Scientist: The target is a PadR family transcriptional regulator from an Acidobacteriota bacterium.

Target sequence: MFKLFKKTDALGQFEQLCLTAVVLLRDNAYGIPIHEKVEELGERRVLLPAVYVTLERLEEKGYLTSSFTDPTPERGGRSKRMFQLTSAGERALKESAATAQRIYESLRAAKWRRV

Starting minibinder: MTFIERLDLLMATVPINDPEFRRGFAALMAEAEGNPELFDEAWNRYIKRKRAARRAAGEPPTLEDYAQERRRRQ

Folding the sequences together gives this model.
Amino acid sequence: MFKLFKKTDALGQFEQLCLTAVVLLRDNAYGIPIHEKVEELGERRVLLPAVYVTLERLEEKGYLTSSFTDPTPERGGRSKRMFQLTSAGERALKESAATAQRIYESLRAAKWRRV
Amino acid sequence: MTFIERLDLLMATVPINDPEFRRGFAALMAEAEGNPELFDEAWNRYIKRKRAARRAAGEPPTLEDYAQERRRRQ
Repeated sequence: MFKLFKKTDALGQFEQLCLTAVVLLRDNAYGIPIHEKVEELGERRVLLPAVYVTLERLEEKGYLTSSFTDPTPERGGRSKRMFQLTSAGERALKESAATAQRIYESLRAAKWRRV
Repeated sequence: MTFIERLDLLMATVPINDPEFRRGFAALMAEAEGNPELFDEAWNRYIKRKRAARRAAGEPPTLEDYAQERRRRQ
């Protein structure tokens, strides 16, 4: 029925928010803006450590890569760890989005909500 | 001792794979939750330490390890 049994685990909702945040932030995707974006997307408060732990796990699973930026005078000499999606991460996120879209369309077609 | 000094001491005295490291690191990071810039710096120090430990143990480099090496050579 579904292909969720292969090497890709189903993304949890929080994992989907983190991956989506990385996509939307493009070249500014480091922990602090990612946390802010995750709170925006989920419309709720989220603990900062939860984001950092999840980003690490997503990289360990092969859904993200990261690199440290070179220190520059503009950033006070601080290096930042920037994240990007891998091909596997893009596939996992697209699969999750496609599933959500099918659910939404099925409910709309059944006239579940008339607002 | 400063927060960063305490973090560095933890990393210097407790093996990174020891369960006690996880508990000590979590406690320190909880202190930093009210200061996102401090939290970010501390986490990055931990990640750099973790990657260095993997290389010392002979584990294969990640794509990030390779990218950083290329930048140092520039």

All structures and effects on binding here are computed predictions, with nothing measured at the bench.

What does the replacement T2S do, in the binder's opening loop?

Colleague: Predicted affinity is essentially unchanged. Neither threonine nor serine keeps a lasting contact with the target, so the lost methyl group seems unimportant. The starting design remains the template, meaning the best design so far, on which each round builds.

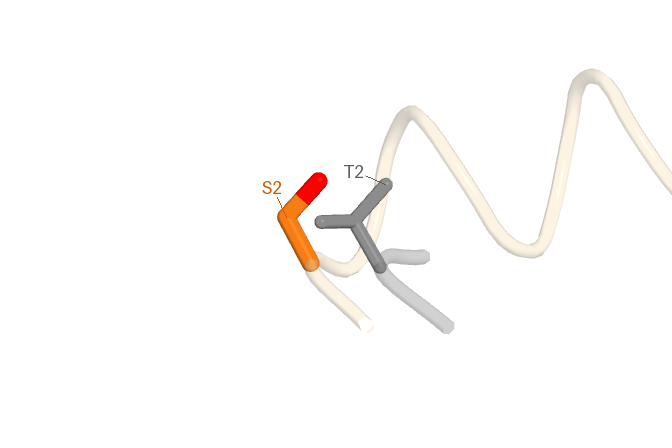
T2S, with no target residue near enough to draw; close-ups show the old side chain in gray, the new one in orange and target residues in blue. Throughout, dashed lines are the polar contacts of just the one model drawn; the text follows the consensus of the predictions, so the two can differ.

Scientist: What about F39L, in helix 3?

Colleague: The predicted effect is strongly negative. Binder F39 rests against target L48, P49 and Y52, and with leucine the binder has no reliable placement. Leucine is still hydrophobic, so this patch probably needs the size or flat face of the ring. F39 stays.

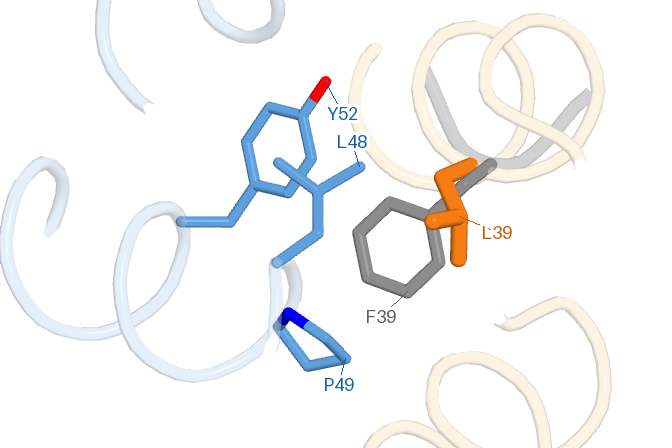
F39L, with target L48, P49 and Y52.

Scientist: And W43Q, one turn further along?

Colleague: That is expected to hurt badly. The tryptophan lies against target Y52 and V53, whereas the glutamine variant yields no trustworthy complex. A smaller, polar side chain presumably cannot cover that nonpolar surface, and the template keeps W43.

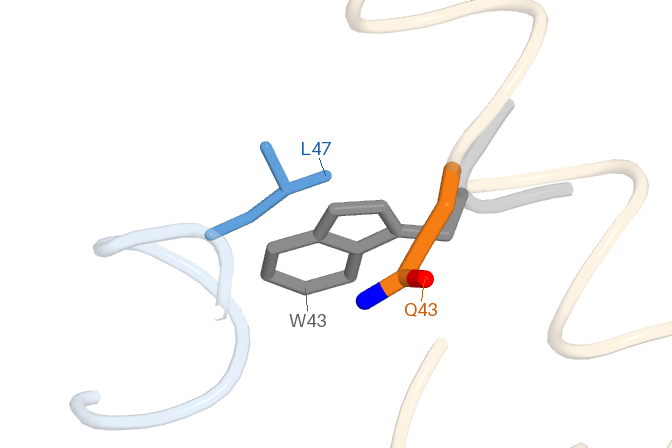
W43Q, with the old binder laid onto the new pose and target L47 drawn.

Scientist: How does D40L fare, in the same helix?

Colleague: Predicted affinity is far lower. Binder D40 sits against target I32 and Y52, hydrogen-bonds to that tyrosine and forms a salt bridge with target K80. Leucine can make neither polar interaction, which may be why the binding arrangement becomes uncertain. The aspartate is retained.

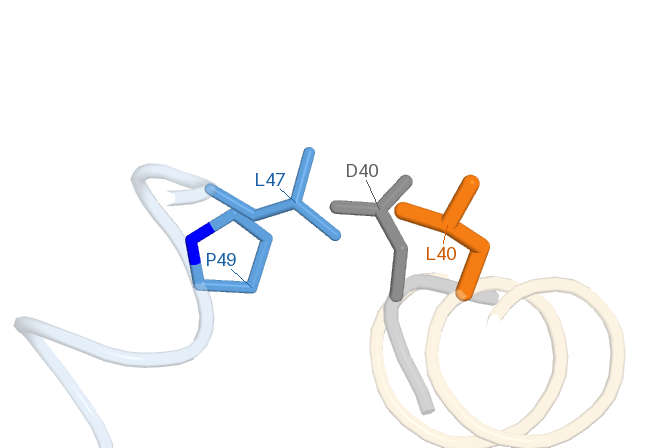
D40L near target L47 and P49, with the old binder overlaid on the new pose.

Scientist: What happens with R71K, in helix 4?

Colleague: The predicted effect is neutral. The arginine only grazes target S67, and lysine keeps the positive charge without a steady partner. There seems to be little to lose here, and the template stands.

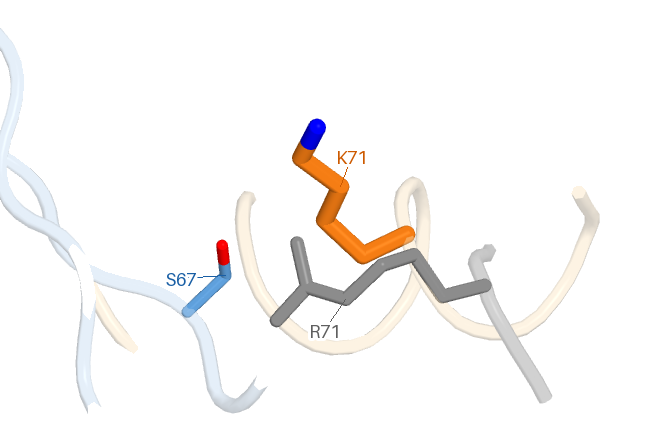
R71K beside target S67, with the old binder placed on the new pose.

Scientist: And E33V, in helix 2?

Colleague: The modelled interface improves. Both side chains touch target P49, but valine plausibly suits the nonpolar proline ring better than a charged glutamate does. Binder E37 also gains a salt bridge with target R78 in this model. V33 goes into the template.

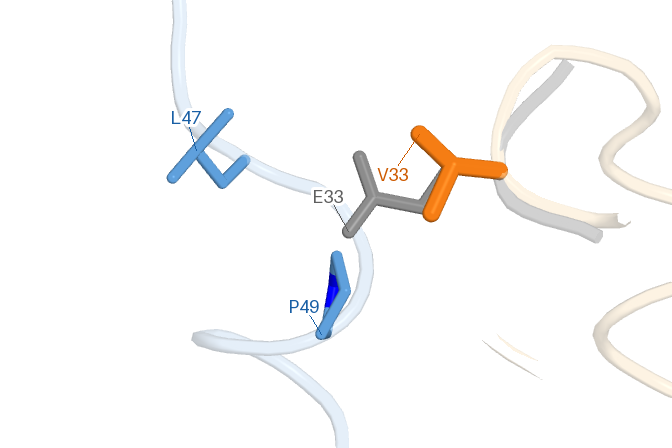
E33V, with target L47 and P49.

Scientist: What does P36D do, early in helix 3?

Colleague: The modelled interface deteriorates sharply. Proline contacts target I32. Aspartate touches both I32 and L48 of the target, but binder V33 loses its contact with target P49. A likely cost is placing a charge against two hydrocarbon side chains, so touching more residues need not be a gain. P36 stays.

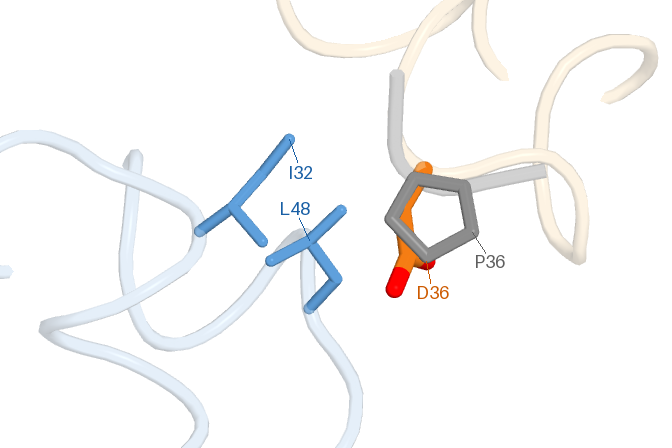
P36D, with target I32 and L48.

Scientist: How about Q74R, at the binder's C-terminus?

Colleague: No real change is predicted. Neither residue at this loop position settles against the target, so the added charge has no evident partner. The template keeps glutamine.

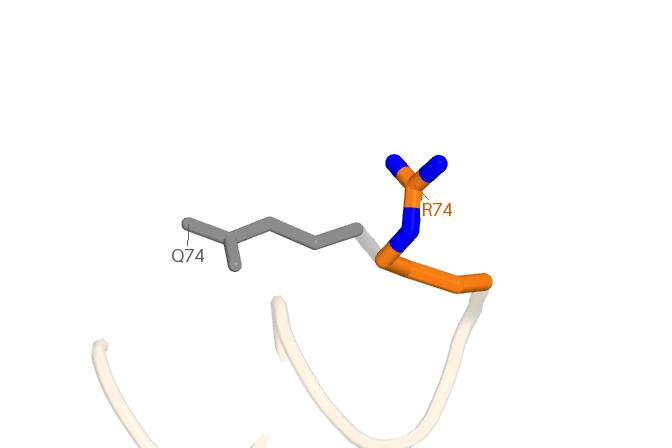
Q74R, with the old binder laid onto the new pose and no target residue within drawing range.

Scientist: Back in helix 4, what comes of R71Q?

Colleague: It is expected neither to help nor to hurt. Arginine brushes target S67 and F68, and glutamine makes no persistent contact. Even the charge at this position appears dispensable in the present template, which is left as it is.

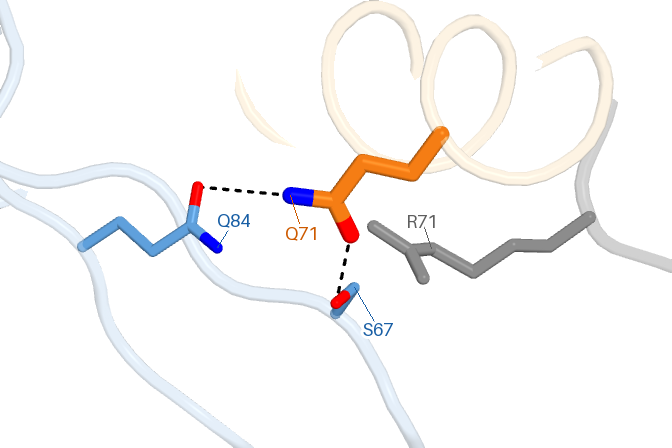
R71Q near target S67 and Q84, with the old binder overlaid on the new pose.

Scientist: And E64Q, earlier in that helix?

Colleague: Predicted affinity stays about level. Glutamate leans on target S66, while glutamine leans on target E59. Removing the charge at the same side-chain length apparently just trades one contact for another, and the replacement is not kept.

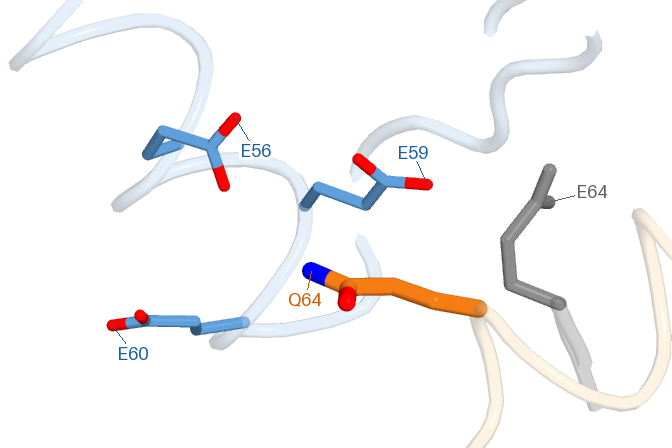
E64Q with target E56, E59 and E60, the old binder laid onto the new pose.

Scientist: What about R49H, in helix 3?

Colleague: The predicted effect is positive, and H49 joins the template. Neither arginine nor histidine holds a steady contact with the target, so the contacts do not explain the gain.

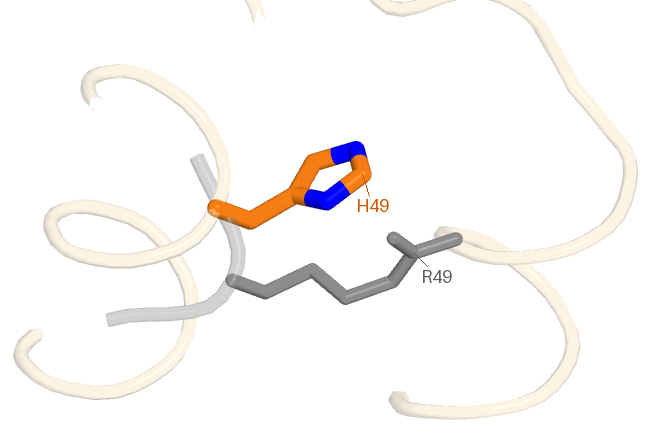
R49H, with no target residue close enough to show.

Scientist: How does the round with E64S turn out?

Colleague: Predicted affinity is higher. In the current template, binder E64 has no stable target contact. Serine hydrogen-bonds to target E59 and to the backbone of target S66, and fits against target T65. Elsewhere, binder R51 gains a hydrogen bond to that same S66 backbone, while binder Q68 gains contact with target S67 and a hydrogen bond to the backbone of target F68.

Since glutamine made no difference in its round, losing the charge is probably not enough. A short side chain with a hydroxyl may let helix 4 settle along the target's strand. S64 is carried forward.

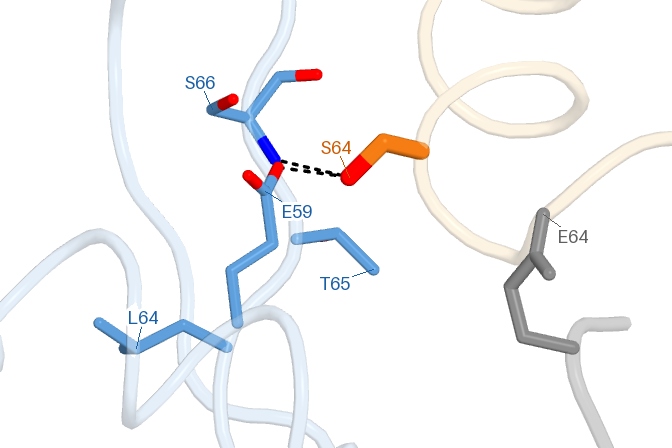
E64S with target E59, L64, T65 and S66, the old binder placed on the new pose.

Scientist: What does A67E do, one turn along?

Colleague: The modelled interface is about as good as before. Alanine lightly touches target T65 and S67, and glutamate reaches target T65 and Q84. There seems to be room for a longer side chain but no net reward, so A67 remains.

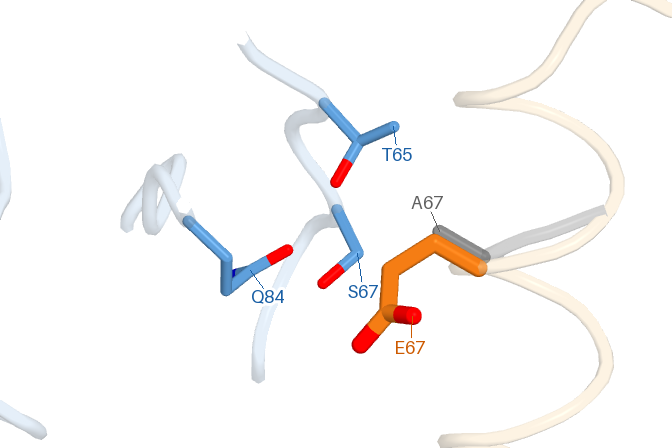
A67E, with target T65, S67 and Q84.

Scientist: And Q68F, next to it?

Colleague: That replacement is expected to hurt. Binder Q68 lies against target S67 and F68 and hydrogen-bonds to the latter's backbone. Phenylalanine only skims those two residues, and binder R71 loses a contact it now has with target T69. A phenyl ring cannot replace the amide's hydrogen bond, which probably matters more than offering the target an aromatic partner. Q68 is retained.

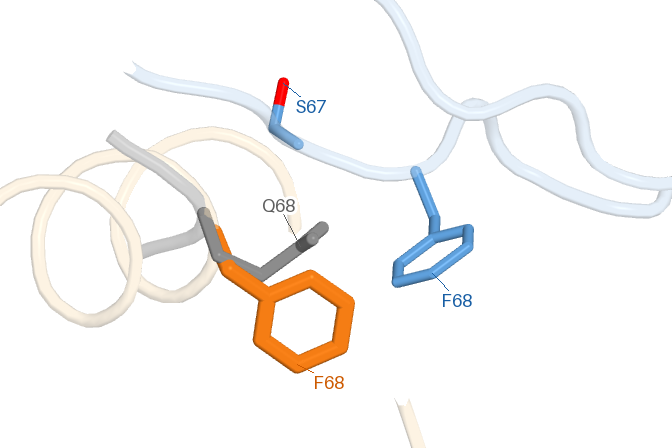
Binder replacement Q68F, with target S67 and F68.

Scientist: What is the effect of L9R, in helix 1?

Colleague: Predicted affinity hardly moves. Neither leucine nor arginine engages the target in a sustained way, which may explain why so large a chemical change is tolerated. The template is unchanged.

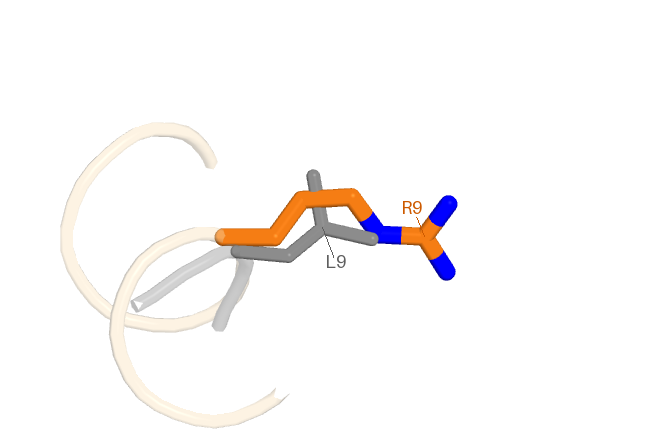
L9R, with no target residue near enough to appear.

Scientist: How does D40W fare, in helix 3?

Colleague: Its predicted effect is severely negative. Aspartate still touches target I32, hydrogen-bonds to target Y52 and pairs with target K80, while tryptophan leaves no dependable bound arrangement. Two hydrophobic residues of different sizes now give the same result, suggesting that this site needs the small, charged carboxylate. D40 stays.

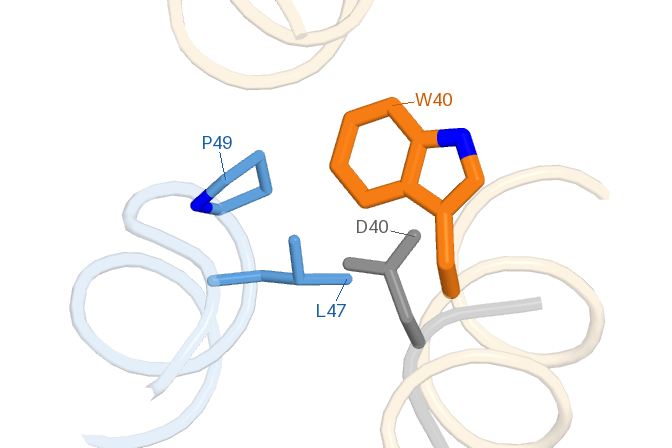
D40W near target L47 and P49, with the old binder overlaid on the new pose.

Scientist: What about P36I?

Colleague: On balance, the predicted effect is neutral. Isoleucine keeps proline's contact with target I32 and adds target L48. Binder K48 gains a hydrogen bond to target S79, but binder E37 loses both its contact with target I32 and its salt bridge with target K80, so the changes may cancel. Aspartate reaches the same two residues and fares far worse, which points to a preference for nonpolar side chains here. The template keeps proline.

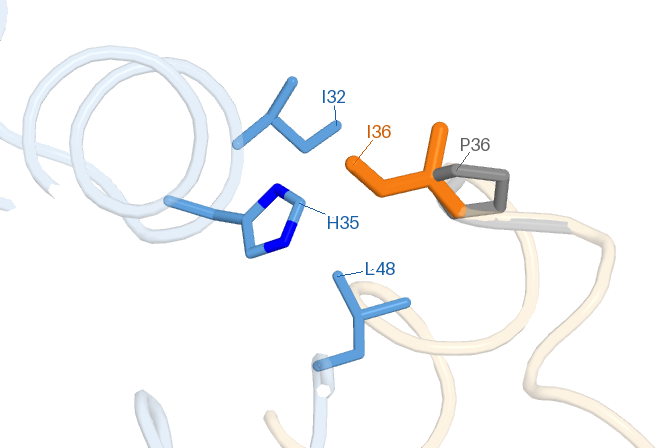
P36I, with target I32, H35 and L48.

Scientist: And S64A, in helix 4?

Colleague: The modelled interface deteriorates. Alanine touches target E59 but lacks serine's hydrogen bonds to that residue and to the target S66 backbone, as well as its contact with target T65. Binder R51 also loses its bond to the S66 backbone, and binder R71 comes away from target T69. Alanine is serine without the hydroxyl, so small size alone appears insufficient. S64 stays.

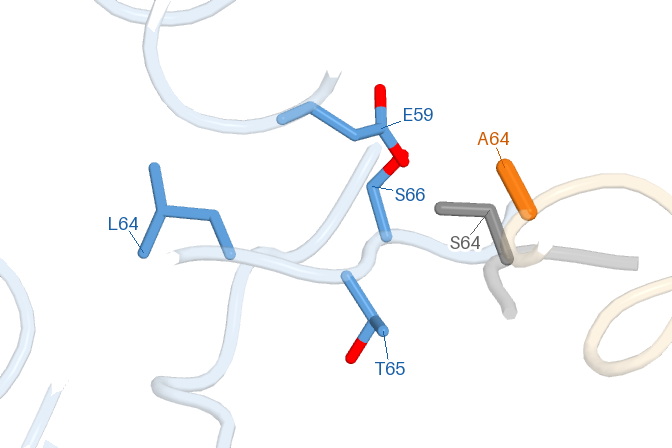
S64A, with target E59, L64, T65 and S66.

Scientist: Which design comes out best overall?

Colleague: The one carrying E33V, R49H and E64S, whose predicted affinity is far higher than that of the start and whose interface is modelled with confidence.

Final sequence: MTFIERLDLLMATVPINDPEFRRGFAALMAEAVGNPELFDEAWNRYIKHKRAARRAAGEPPTLSDYAQERRRRQ

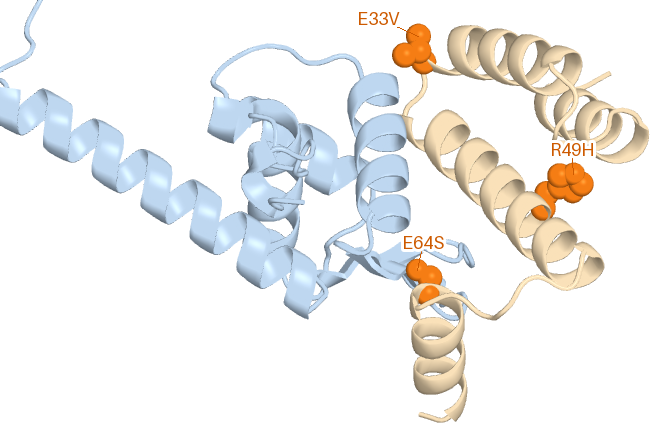
The whole final complex, with the target in pale blue, the binder in pale orange and side chains that differ from the start as orange spheres.

Scientist: So what does this target want from a binder?

Colleague: The predictions favor an interface built around helix 3, with large aromatic side chains at binder positions 39 and 43 covering target L48, P49, Y52 and V53. Beside them, they favor aspartate at 40, linking target Y52 and K80. Nonpolar residues suit the edge of this patch: valine at 33 against target P49, and proline or isoleucine at 36 against target I32. Binder N44, I47 and K48 also meet target F68, and binder K50 and R51 pair with target E56 and E59 respectively, though no replacement tests these positions.

On helix 4, the predictions favor side chains that hydrogen-bond to the backbone of the target's strand, namely serine at 64 and glutamine at 68. Histidine at binder position 49 is preferred to arginine for no reason visible in the contacts, and the replacements tried at 2, 9, 67, 71 and 74 matter little.

They argue against giving up the aromatic rings at 39 and 43, putting a negative charge at 36, or exchanging the hydrogen-bonding groups at 40, 64 and 68 for hydrophobic ones.